# Mutating an antibody against a Bacteroides nordii DUF3168 protein

The surface this antibody Fv covered was a loop rich in polar and charged residues, together with parts of the neighboring helices. It belonged to a DUF3168 domain-containing protein from Bacteroides nordii. All structures and outcomes here came from computer prediction, and none from the bench.

Target sequence: MRKKLFETVTDCLKTLTDSETGKKVVKHIDLWQTSITESGNEASFPTPAVFIEFLPATWKTLCGNKQTCEVQLRLHIIEYTAENDTQVALHGFELADRIASLLTEWQLENRSRFLRTESLTNHESEKVKDCMETFKLTI

Starting antibody: VH: EVQLVQSGAEVKKPGESLRISCKGSGYDFANYWHSWVRQMPGKGLEWMGRIKLSKSKINYSPSFQGHVTLSADKSISTAYLQWSSLKASDTAIYYCARIGYFNGSRFDSWGQGTLVTVSS VL: DIQMTQSPSSLSASVGDRVTITCRASQSDDLNLNWYQQKPGKAPKLLIYADDRLKSGVPSRFSGRLSGTDFTLTISSLQPEDFATYYCQQLHNTQYTFGQGTKVEIK

Here is the predicted structure of the unmutated complex.
């Protein structure tokens, strides 16, 4: 389940392409680790990068001994920021919104859709902007 | 359903003006880039230019800049390709195509094509 | 300024054959490559985008691959409806470039 979702999200993010440059927008995709925002890791990967965090899943029992699962995942949209200015922050918010729109409009085989549930910003590092977008999907 | 419907075939003489159209339906027309692509008889595809109404932006291929004009009308969801003075070498099929919203590198929907014949 | 060289310009093949078409771009770094199929008298249609992603409804016998600056389109088992002309395409700095096309003909 989680492996297939990781691959689905990765395949989706790979398609995001800038209409001016023609370049892929997301430069790096991997699983989330808390060390990613730690000082000293700023050059470990090209940015913008997206890291996928699987949050706790919720299982619900249906009649007939069948179950459904509500899966939650969080995208960490990572950019290096050399300067703390408003334009860099606004760019990060626009990128996060664009990625979220892409994911929520992505068609899955079972007619399920990702639903955006939460938007957060992590500023623990002055040099690393971490915009977080959380989604749920019922399987 | 996304559809692009182009105006009908044209037979013209050199020196005449022409405007052909491409009507989009089933999507928010003004928020997409639309392109024109030429295909000369027996030849491949050539990108001519693109237009996006919501940004009031036009980009031309260098080969076509100054030779054609792109425009659009938001109220009727229609893109236009125009010549002020046709040449015999303008004989071709002209396609309109919609550029993808999230992937701006691709033409995700195409019109049926408009045959333009310019003969003396 | 992107240069796209598509090869071969034409090929003849039989139903069931494995067919490979190559598109070499002068730049491939972070750029998408897209593939289109065009049948005679018809508009082109998108087949593969983002290098290797099949458009919805495209049969799984089609695949795309990138190696260095070489992009390949492969048809694993050619079908009668696959006889067409194929074009690769990229965008770079507001400019769209098509390959010259590869005509796949019945042997």
């Amino acid at each position: 389940m989680r492996k297939k979702l990781f691959e689905t999200v990765t395949d989706c993010l790979k398609t995001l392409t800038d209409s001016e440059t023609g370049k892929k927008v997301v430069k790096h995709i991997d699983l989330w680790q808390t060390s990613i925002t730690e000082s000293g890791n700023e050059a470990s990967f090209p940015t913008p990068a997206v890291f996928i965090e699987f949050l706790p899943a919720t299982w619900k029992t249906l009649c007939g001994n069948k179950q459904t699962c509500e899966v939650q995942l969080r995208l960490h949209i990572i950019e290096y920021t050399a300067e703390n200015d408003t334009q860099v922050a606004l760019h990060g918010f626009e990128l996060a919104d664009r990625i979220a729109s892409l994911l929520t409009e992505w068609q899955l085989e079972n007619r399920s859709r990702f639903l955006r549930t939460e938007s957060l910003t992590n500023h623990e590092s002055e040099k690393v902007k971490d915009c977080m977008e959380t989604f749920k999907l019922t399987i | 359903e996304v559809q692009l419907v182009q105006s009908g075939a044209e037979v013209k003489k050199p020196g005449e003006s022409l405007r052909i159209s491409c009507k989009g339906s089933g999507y928010d027309f003004a928020n997409y880039w639309h392109s024109w692509v030429r295909q000369m008889p027996g030849k491949g595809l050539e990108w001519m230019g693109r237009i996006k109404l919501s940004k009031s932006k036009i980009n031309y291929s260098p080969s076509f800049q100054g030779h054609v004009t792109l425009s659009a009308d938001k109220s009727i969801s229609t893109a236009y390709l125009q010549w002020s003075s046709l040449k015999a070498s303008d004989t071709a099929i002209y396609y309109c195509a919609r550029i993808g919203y999230f992937n701006g590198s691709r033409f995700d929907s195409w019109g049926q094509g408009t045959l333009v014949t310019v003969s003396s | 300024d992107i240069q796209m060289t598509q090869s071969p310009s034409s090929l003849s093949a039989s139903v069931g054959d494995r067919v490979t078409i190559t598109c070499r771009a002068s730049q491939s770094d972070d750029l998408n490559l897209n593939w289109y199929q065009q049948k005679p008298g018809k508009a082109p249609k998108l087949l593969i985008y983002a290098d290797d992603r099949l458009k919805s409804g495209v049969p799984s016998r089609f695949s795309g691959r990138l190696s260095g600056t070489d992009f390949t389109l492969t048809i694993s088992s050619l079908q009668p409806e696959d006889f067409a002309t194929y074009y690769c395409q990229q965008l770079h700095n507001t400019q769209y470039t098509f390959g010259q096309g590869t005509k796949v003909e019945i042997k």

Antibody residues carry a VH or VL label, and unlabeled residues belong to the target. Numbering runs sequentially along each chain, without an antibody scheme. Each trial was built on the best design so far, called the baseline, and compared with it.

## Trial 1: VL D30W, L31A and R53S

VL D30 touched K23, hydrogen-bonded to the K24 backbone and formed a salt bridge with K27. VL L31 lay against G22 and K23, and VL R53 paired with D11.

Predicted affinity fell sharply. The antibody could no longer be placed reliably, perhaps because both salt bridges had been removed.

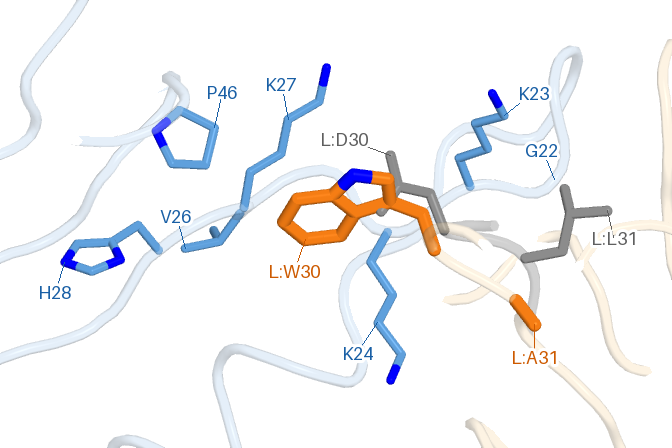
VL D30W and L31A near K23, K24 and K27, with old side chains gray, new ones orange and target residues blue. Dashes in these pictures mark polar contacts in a single prediction; the text counts only contacts that most of the models share.

## Trial 2: VL N32L and H92E

VL N32 hydrogen-bonded to T17 and touched K24, while VL H92 grazed E20 and T21.

The modelled interface deteriorated. The leucine contacted T15, T17 and K24 without that hydrogen bond, and VH N103 lost its bond to T15. Placing a glutamate near E20 may also have caused repulsion.

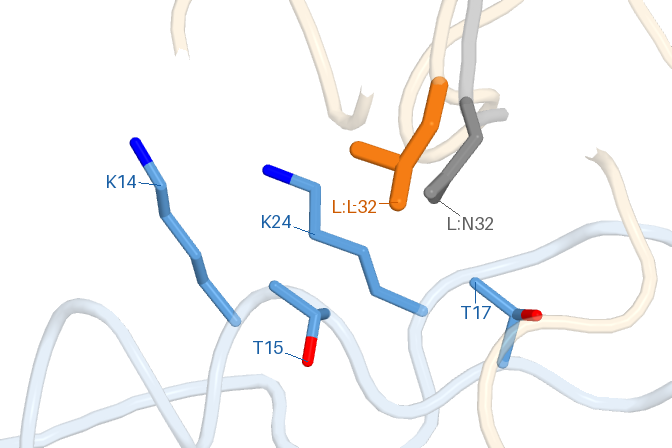
VL N32L beside T15, T17 and K24.

## Trial 3: VH F102Y and VL L91M

VH F102 rested on L16, S101, L102 and E105, its backbone bonded to T17. VL L91 touched S19 and G22.

Computed binding went down. The tyrosine added a hydrogen bond to E105 and the methionine reached T21, but VL N32 lost its hold on T17, possibly outweighing both gains.

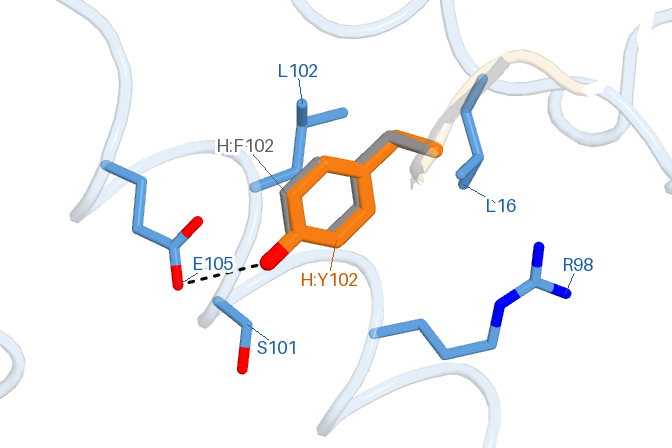
VH F102Y among L16, S101, L102 and E105.

## Trial 4: VH I99L and F102Y, VL D52N

The same ring mutation came with changes at VH I99 and VL D52, neither of which consistently touched the target.

The calculation strongly disfavored this set. The tyrosine again bonded to E105, while VH G104 and VL N32 lost contacts with T17. These shifts did not readily explain so large a drop.

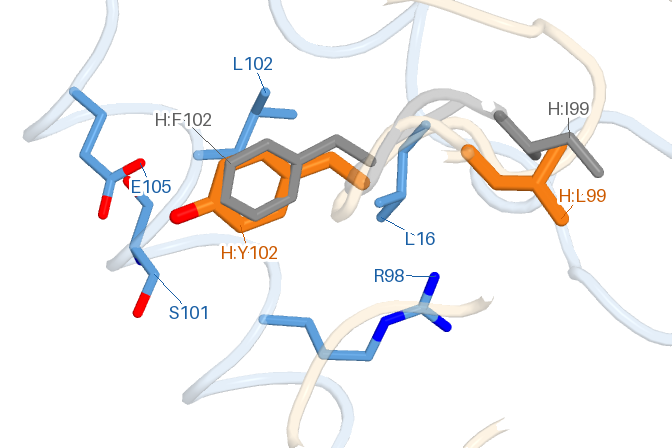
VH F102Y and I99L, with target residues L16, L102 and E105.

## Trial 5: VL D52N and L91M

This trial paired the mutations at VL D52, which had no stable contact, and VL L91, which lay on S19 and G22.

Predicted affinity fell. The methionine added T21, but the bond from VL N32 to T17 disappeared again, hinting at a disturbed fit along the loop.

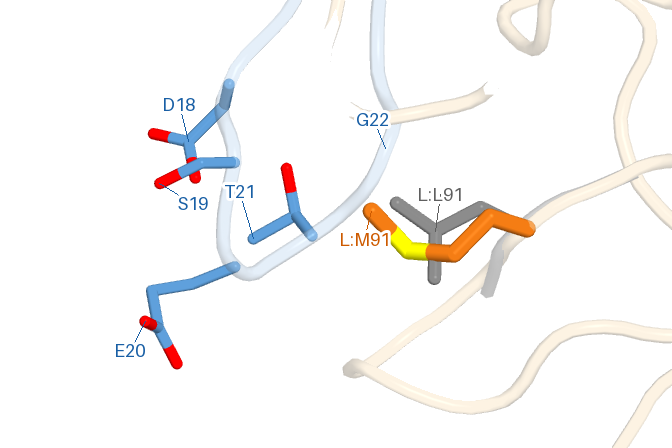
VL L91M beside S19, T21 and G22.

## Trial 6: VL N32L and R53L

Leucines replaced VL N32, the hydrogen-bond partner of T17, and VL R53, the salt-bridge partner of D11.

The modelled interface improved, and both mutations entered the baseline. VL L32 lay against T15, T17 and K24, VL L53 met D11 and K14, and the VL A50 backbone bonded to K14. Threonine methyl groups and lysine stems offer nonpolar surface, which may have suited the leucines. Since VL N32L had also appeared in a losing pair, its companion seemed to matter.

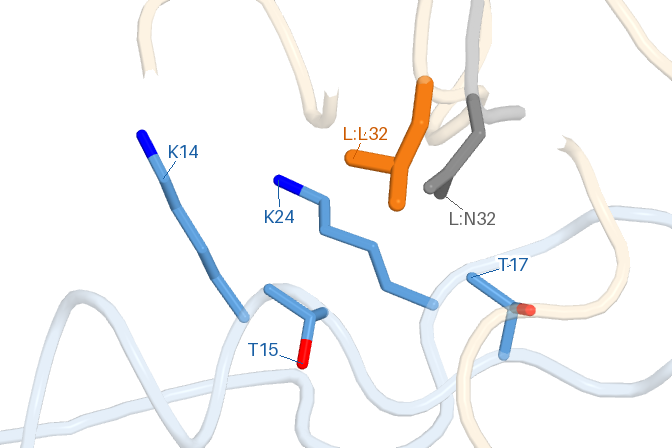
VL N32L with K14, T15, T17 and K24.

## Trial 7: VH F102I and VL L53F

VH F102 spanned L16, S101, L102 and E105, while VL L53 touched D11 and K14.

Computed binding went down steeply. VL F53 added T15 and W106, but VH I102 lost L16, E105 and the T17 bond, despite gaining a backbone bond to R98. A branched side chain probably covered this patch less well than a flat ring.

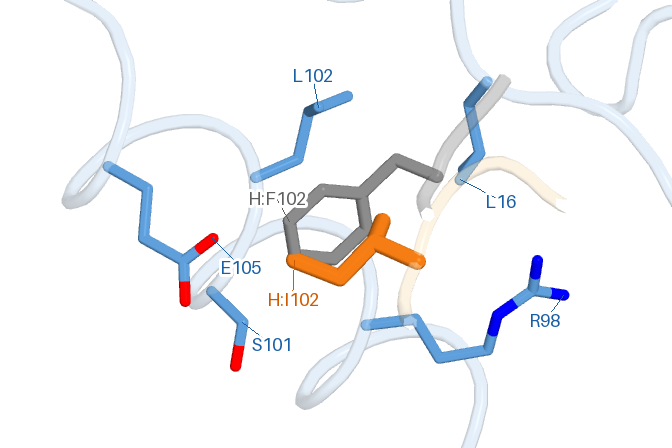
VH F102I near L16, R98, S101 and L102.

## Trial 8: VH S105Y and VL L31H

VH S105 only brushed T17, and VL L31 touched G22 and K23.

The pair was disfavored by the calculation. The histidine kept the old contacts, and the tyrosine bonded to the T17 backbone and reached D18 and S19. However, VH F102 lost L16, suggesting that the added bulk shifted it.

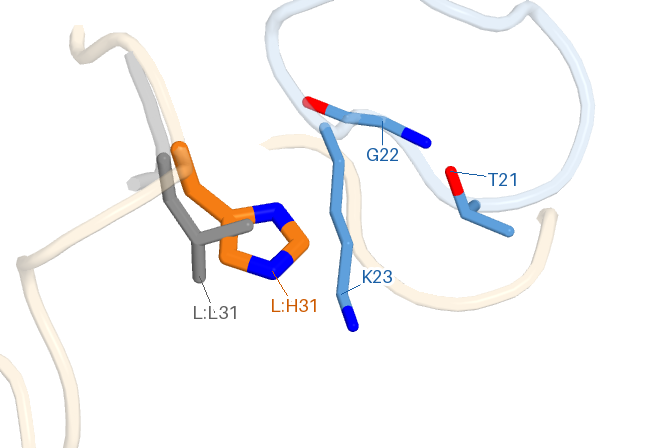
VL L31H beside T21, G22 and K23.

## Trial 9: VH Y101K and S105T, VL L91M

VH Y101 had no lasting contact, VH S105 skimmed T17, and VL L91 sat on S19 and G22.

Predicted affinity rose, and all three mutations were carried forward. VH K101 formed a salt bridge with E105, VH T105 touched T17 and G22, and VL M91 met T21 and G22. The charge pair and a snugger loop fit plausibly helped, though their contributions could not be separated.

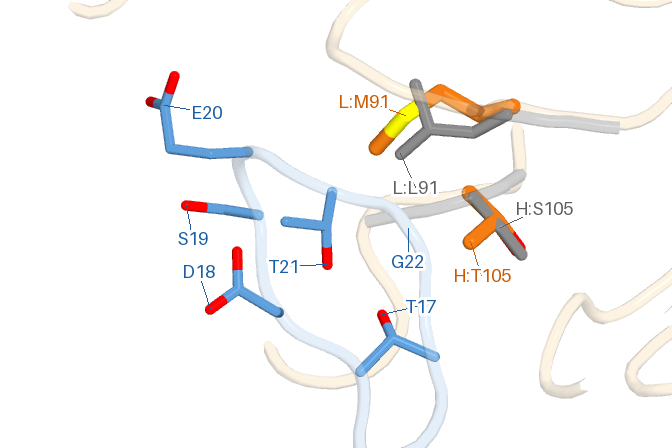
VL L91M and VH S105T around T17, T21 and G22.

## Trial 10: VH H34I and F102Y, VL H92Y

VH H34 did not steadily engage the target, VH F102 occupied the L16 and L102 patch, and VL H92 grazed T21 and K23.

Computed binding held about level, and the baseline stayed. VH Y102 kept the ring's contacts and bonded to E105, with no evident net benefit. The other positions gained nothing.

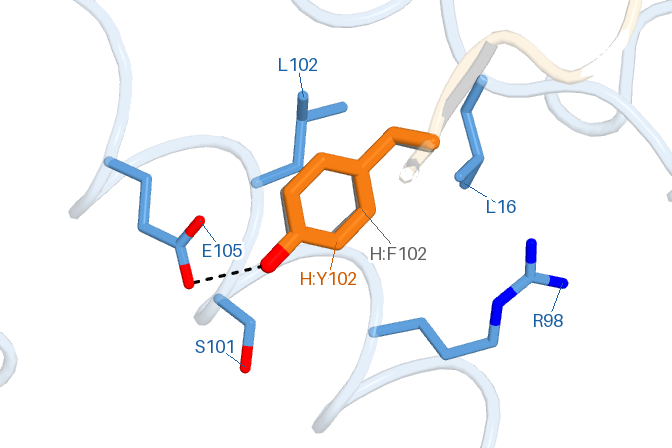
VH F102Y beside L16, L102 and E105.

## Trial 11: VH F102V, VL D30L and L31N

These mutations replaced the ring on the L102 patch, the aspartate paired with K27 and a leucine touching K23.

The modelled interface deteriorated badly. VL N31 bonded to the T21 and G22 backbones, but VH V102 lost S101 and E105. The salt bridges to K27 and E105 also vanished, probably compounding the lost packing.

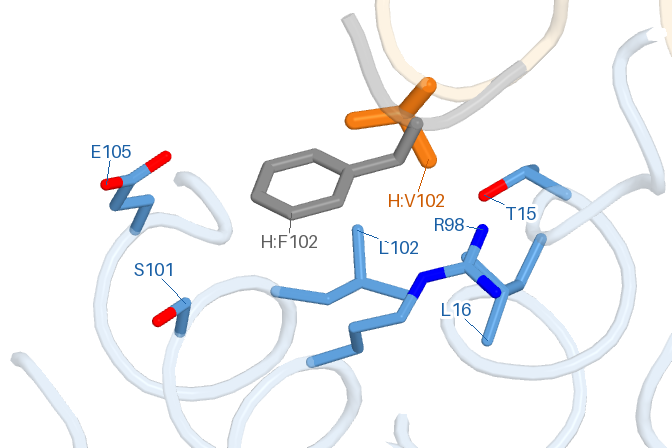
VH F102V near L16, S101, L102 and E105.

## Trial 12: VH R50L and VL D52I

VH R50 bonded to the S19 backbone and paired with E20. In this baseline, VL D52 formed a salt bridge with K14.

Predicted affinity fell a long way. Neither replacement held a contact, and VH F102 lost L16 and T17. VH K52 and VH K55 paired with E20 instead, apparently without making up the loss.

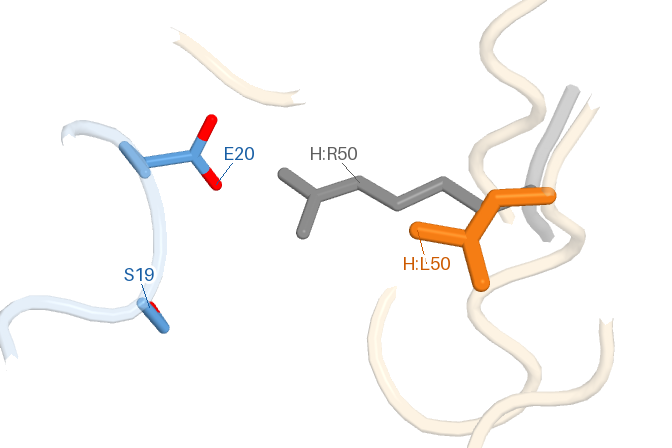
VH R50L with S19 and E20.

## Trial 13: VH K101R, VL L31S and L53W

VH K101 paired with E105, VL L31 touched K23, and VL L53 lay against D11 and K14.

This combination was heavily disfavored by the calculation. The arginine kept the salt bridge, but the serine scarcely reached the target, the tryptophan lost K14, and VL N93 lost its backbone bond to E20. A looser VL fit was a plausible cause.

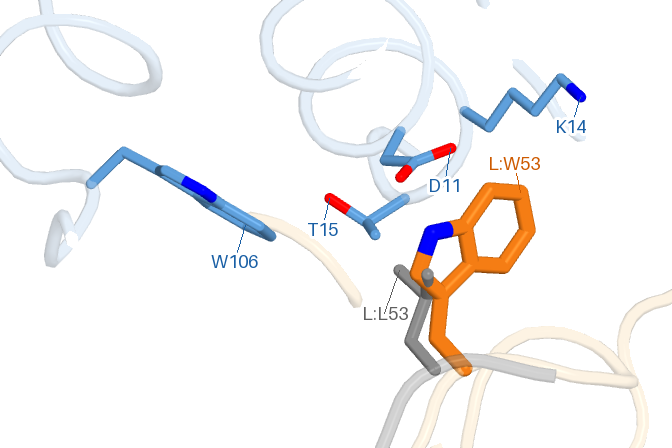
VL L53W near D11, K14, T15 and W106.

## Trial 14: VH F102L, VL D30Q and L32F

VH F102 covered the L16 and L102 patch, VL D30 paired with K27, and VL L32 touched T15, T17 and K24.

Computed binding went far down. VL F32 added K14, but VH L102 retained only S101 and L102, and the K27 and E105 salt bridges broke. Losing the ring and these charge pairs again seemed costly.

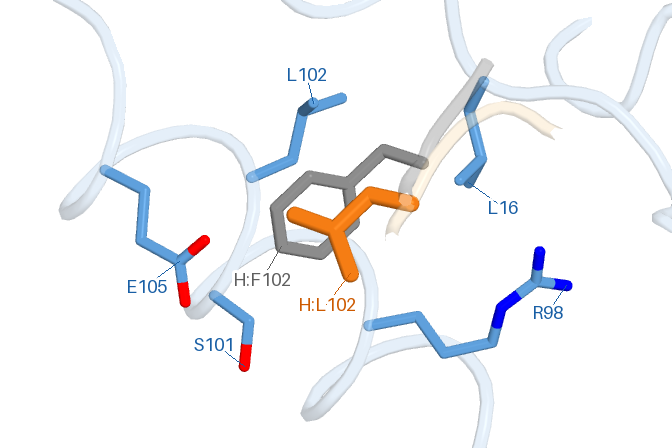
VH F102L among L16, S101, L102 and E105.

## Trial 15: VH W33Y and R50Q, VL D30Y

VH W33 brushed S19 and E20, VH R50 bonded to both, and VL D30 paired with K27.

Predicted affinity fell. Neither new VH residue held the target, while VL Y30 kept the K24 backbone bond and leaned on K27. Neutral side chains probably substituted poorly for the charged ones.

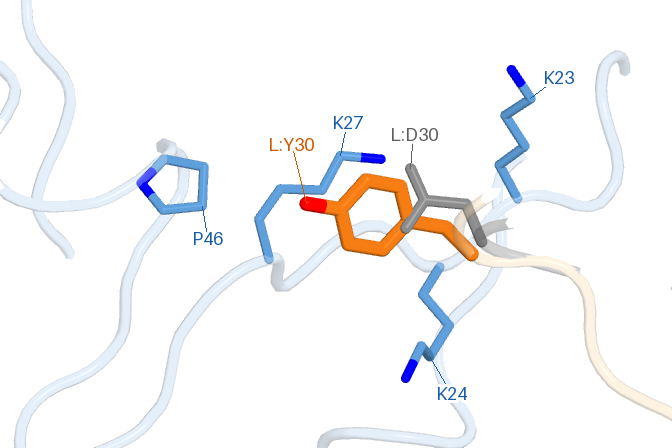
VL D30Y beside K23, K24 and K27.

## Trial 16: VH D28T and F102Y, VL Q95R

Of these residues, only VH F102 consistently touched the target, at the L102 patch.

The modelled interface was about as good as before, so the baseline stood. The tyrosine's bond to E105 returned and the other positions stayed unengaged, suggesting that this baseline tolerated either ring.

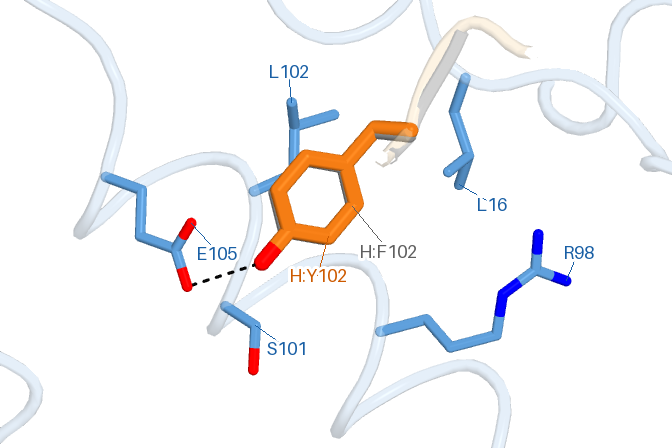
VH F102Y with S101, L102 and E105.

## Trial 17: VH G104M and VL Y49F

VH G104 bonded to T17 through its backbone, and the framework residue VL Y49 rested on T15 and W106.

The calculation showed no clear preference, and neither mutation was kept. The methionine preserved the bond and added S19. The phenylalanine retained both contacts, so the hydroxyl appeared dispensable.

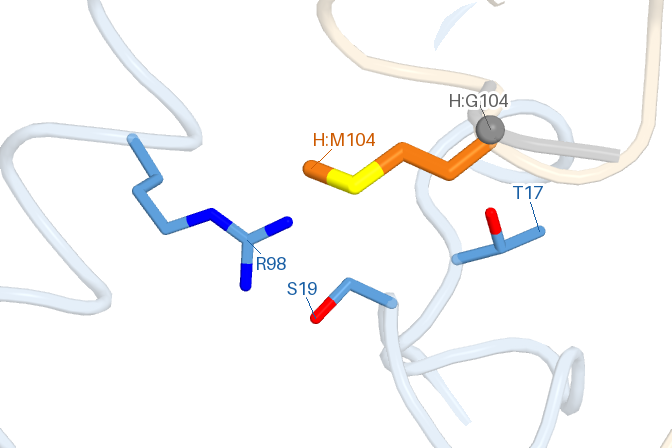
VH G104M near T17, S19 and R98.

## The resulting design and its lessons

The best design came from trial 9 and carried VH Y101K and S105T with VL N32L, R53L and L91M. Its interface was confidently modelled, and its predicted affinity exceeded that of the start.

Final antibody: VH: EVQLVQSGAEVKKPGESLRISCKGSGYDFANYWHSWVRQMPGKGLEWMGRIKLSKSKINYSPSFQGHVTLSADKSISTAYLQWSSLKASDTAIYYCARIGKFNGTRFDSWGQGTLVTVSS VL: DIQMTQSPSSLSASVGDRVTITCRASQSDDLLLNWYQQKPGKAPKLLIYADDLLKSGVPSRFSGRLSGTDFTLTISSLQPEDFATYYCQQMHNTQYTFGQGTKVEIK

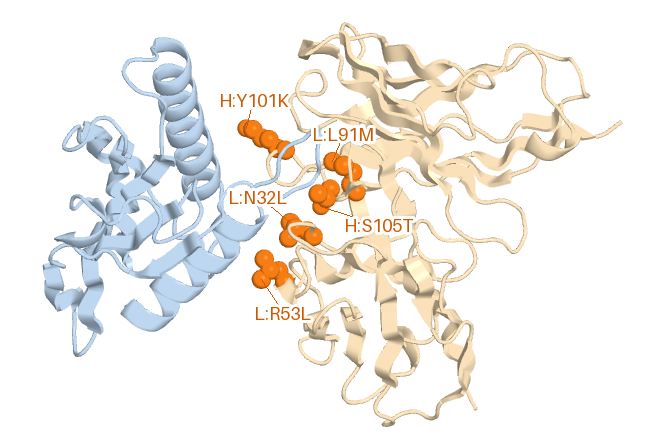
The final complex, with the target pale blue, the antibody pale orange and mutated side chains as orange spheres.

The predictions favored an aromatic ring at VH 102, lying across L16, S101, L102 and E105. Phenylalanine was retained, and designs with tyrosine at best matched the baseline. Around the ring, they favored complementary charges: VH R50 and VH K57 against E20, VH K101 against E105, VL D30 against K27, and VL D52 against K14.

Elsewhere, the preferred design used moderately sized side chains for packing: leucines at VL 31, 32 and 53, methionine at VL 91 and threonine at VH 105. Backbone hydrogen bonds from VH 102 and 104 and from VL 30, 93 and 94 held the target loop.

The predictions disfavored designs that put an aliphatic residue at VH 102, removed the charge at VH 50 or VL 30, or placed bulky rings at VL 53 or VH 105. Every trial combined mutations, so these patterns to avoid were most convincing where they recurred.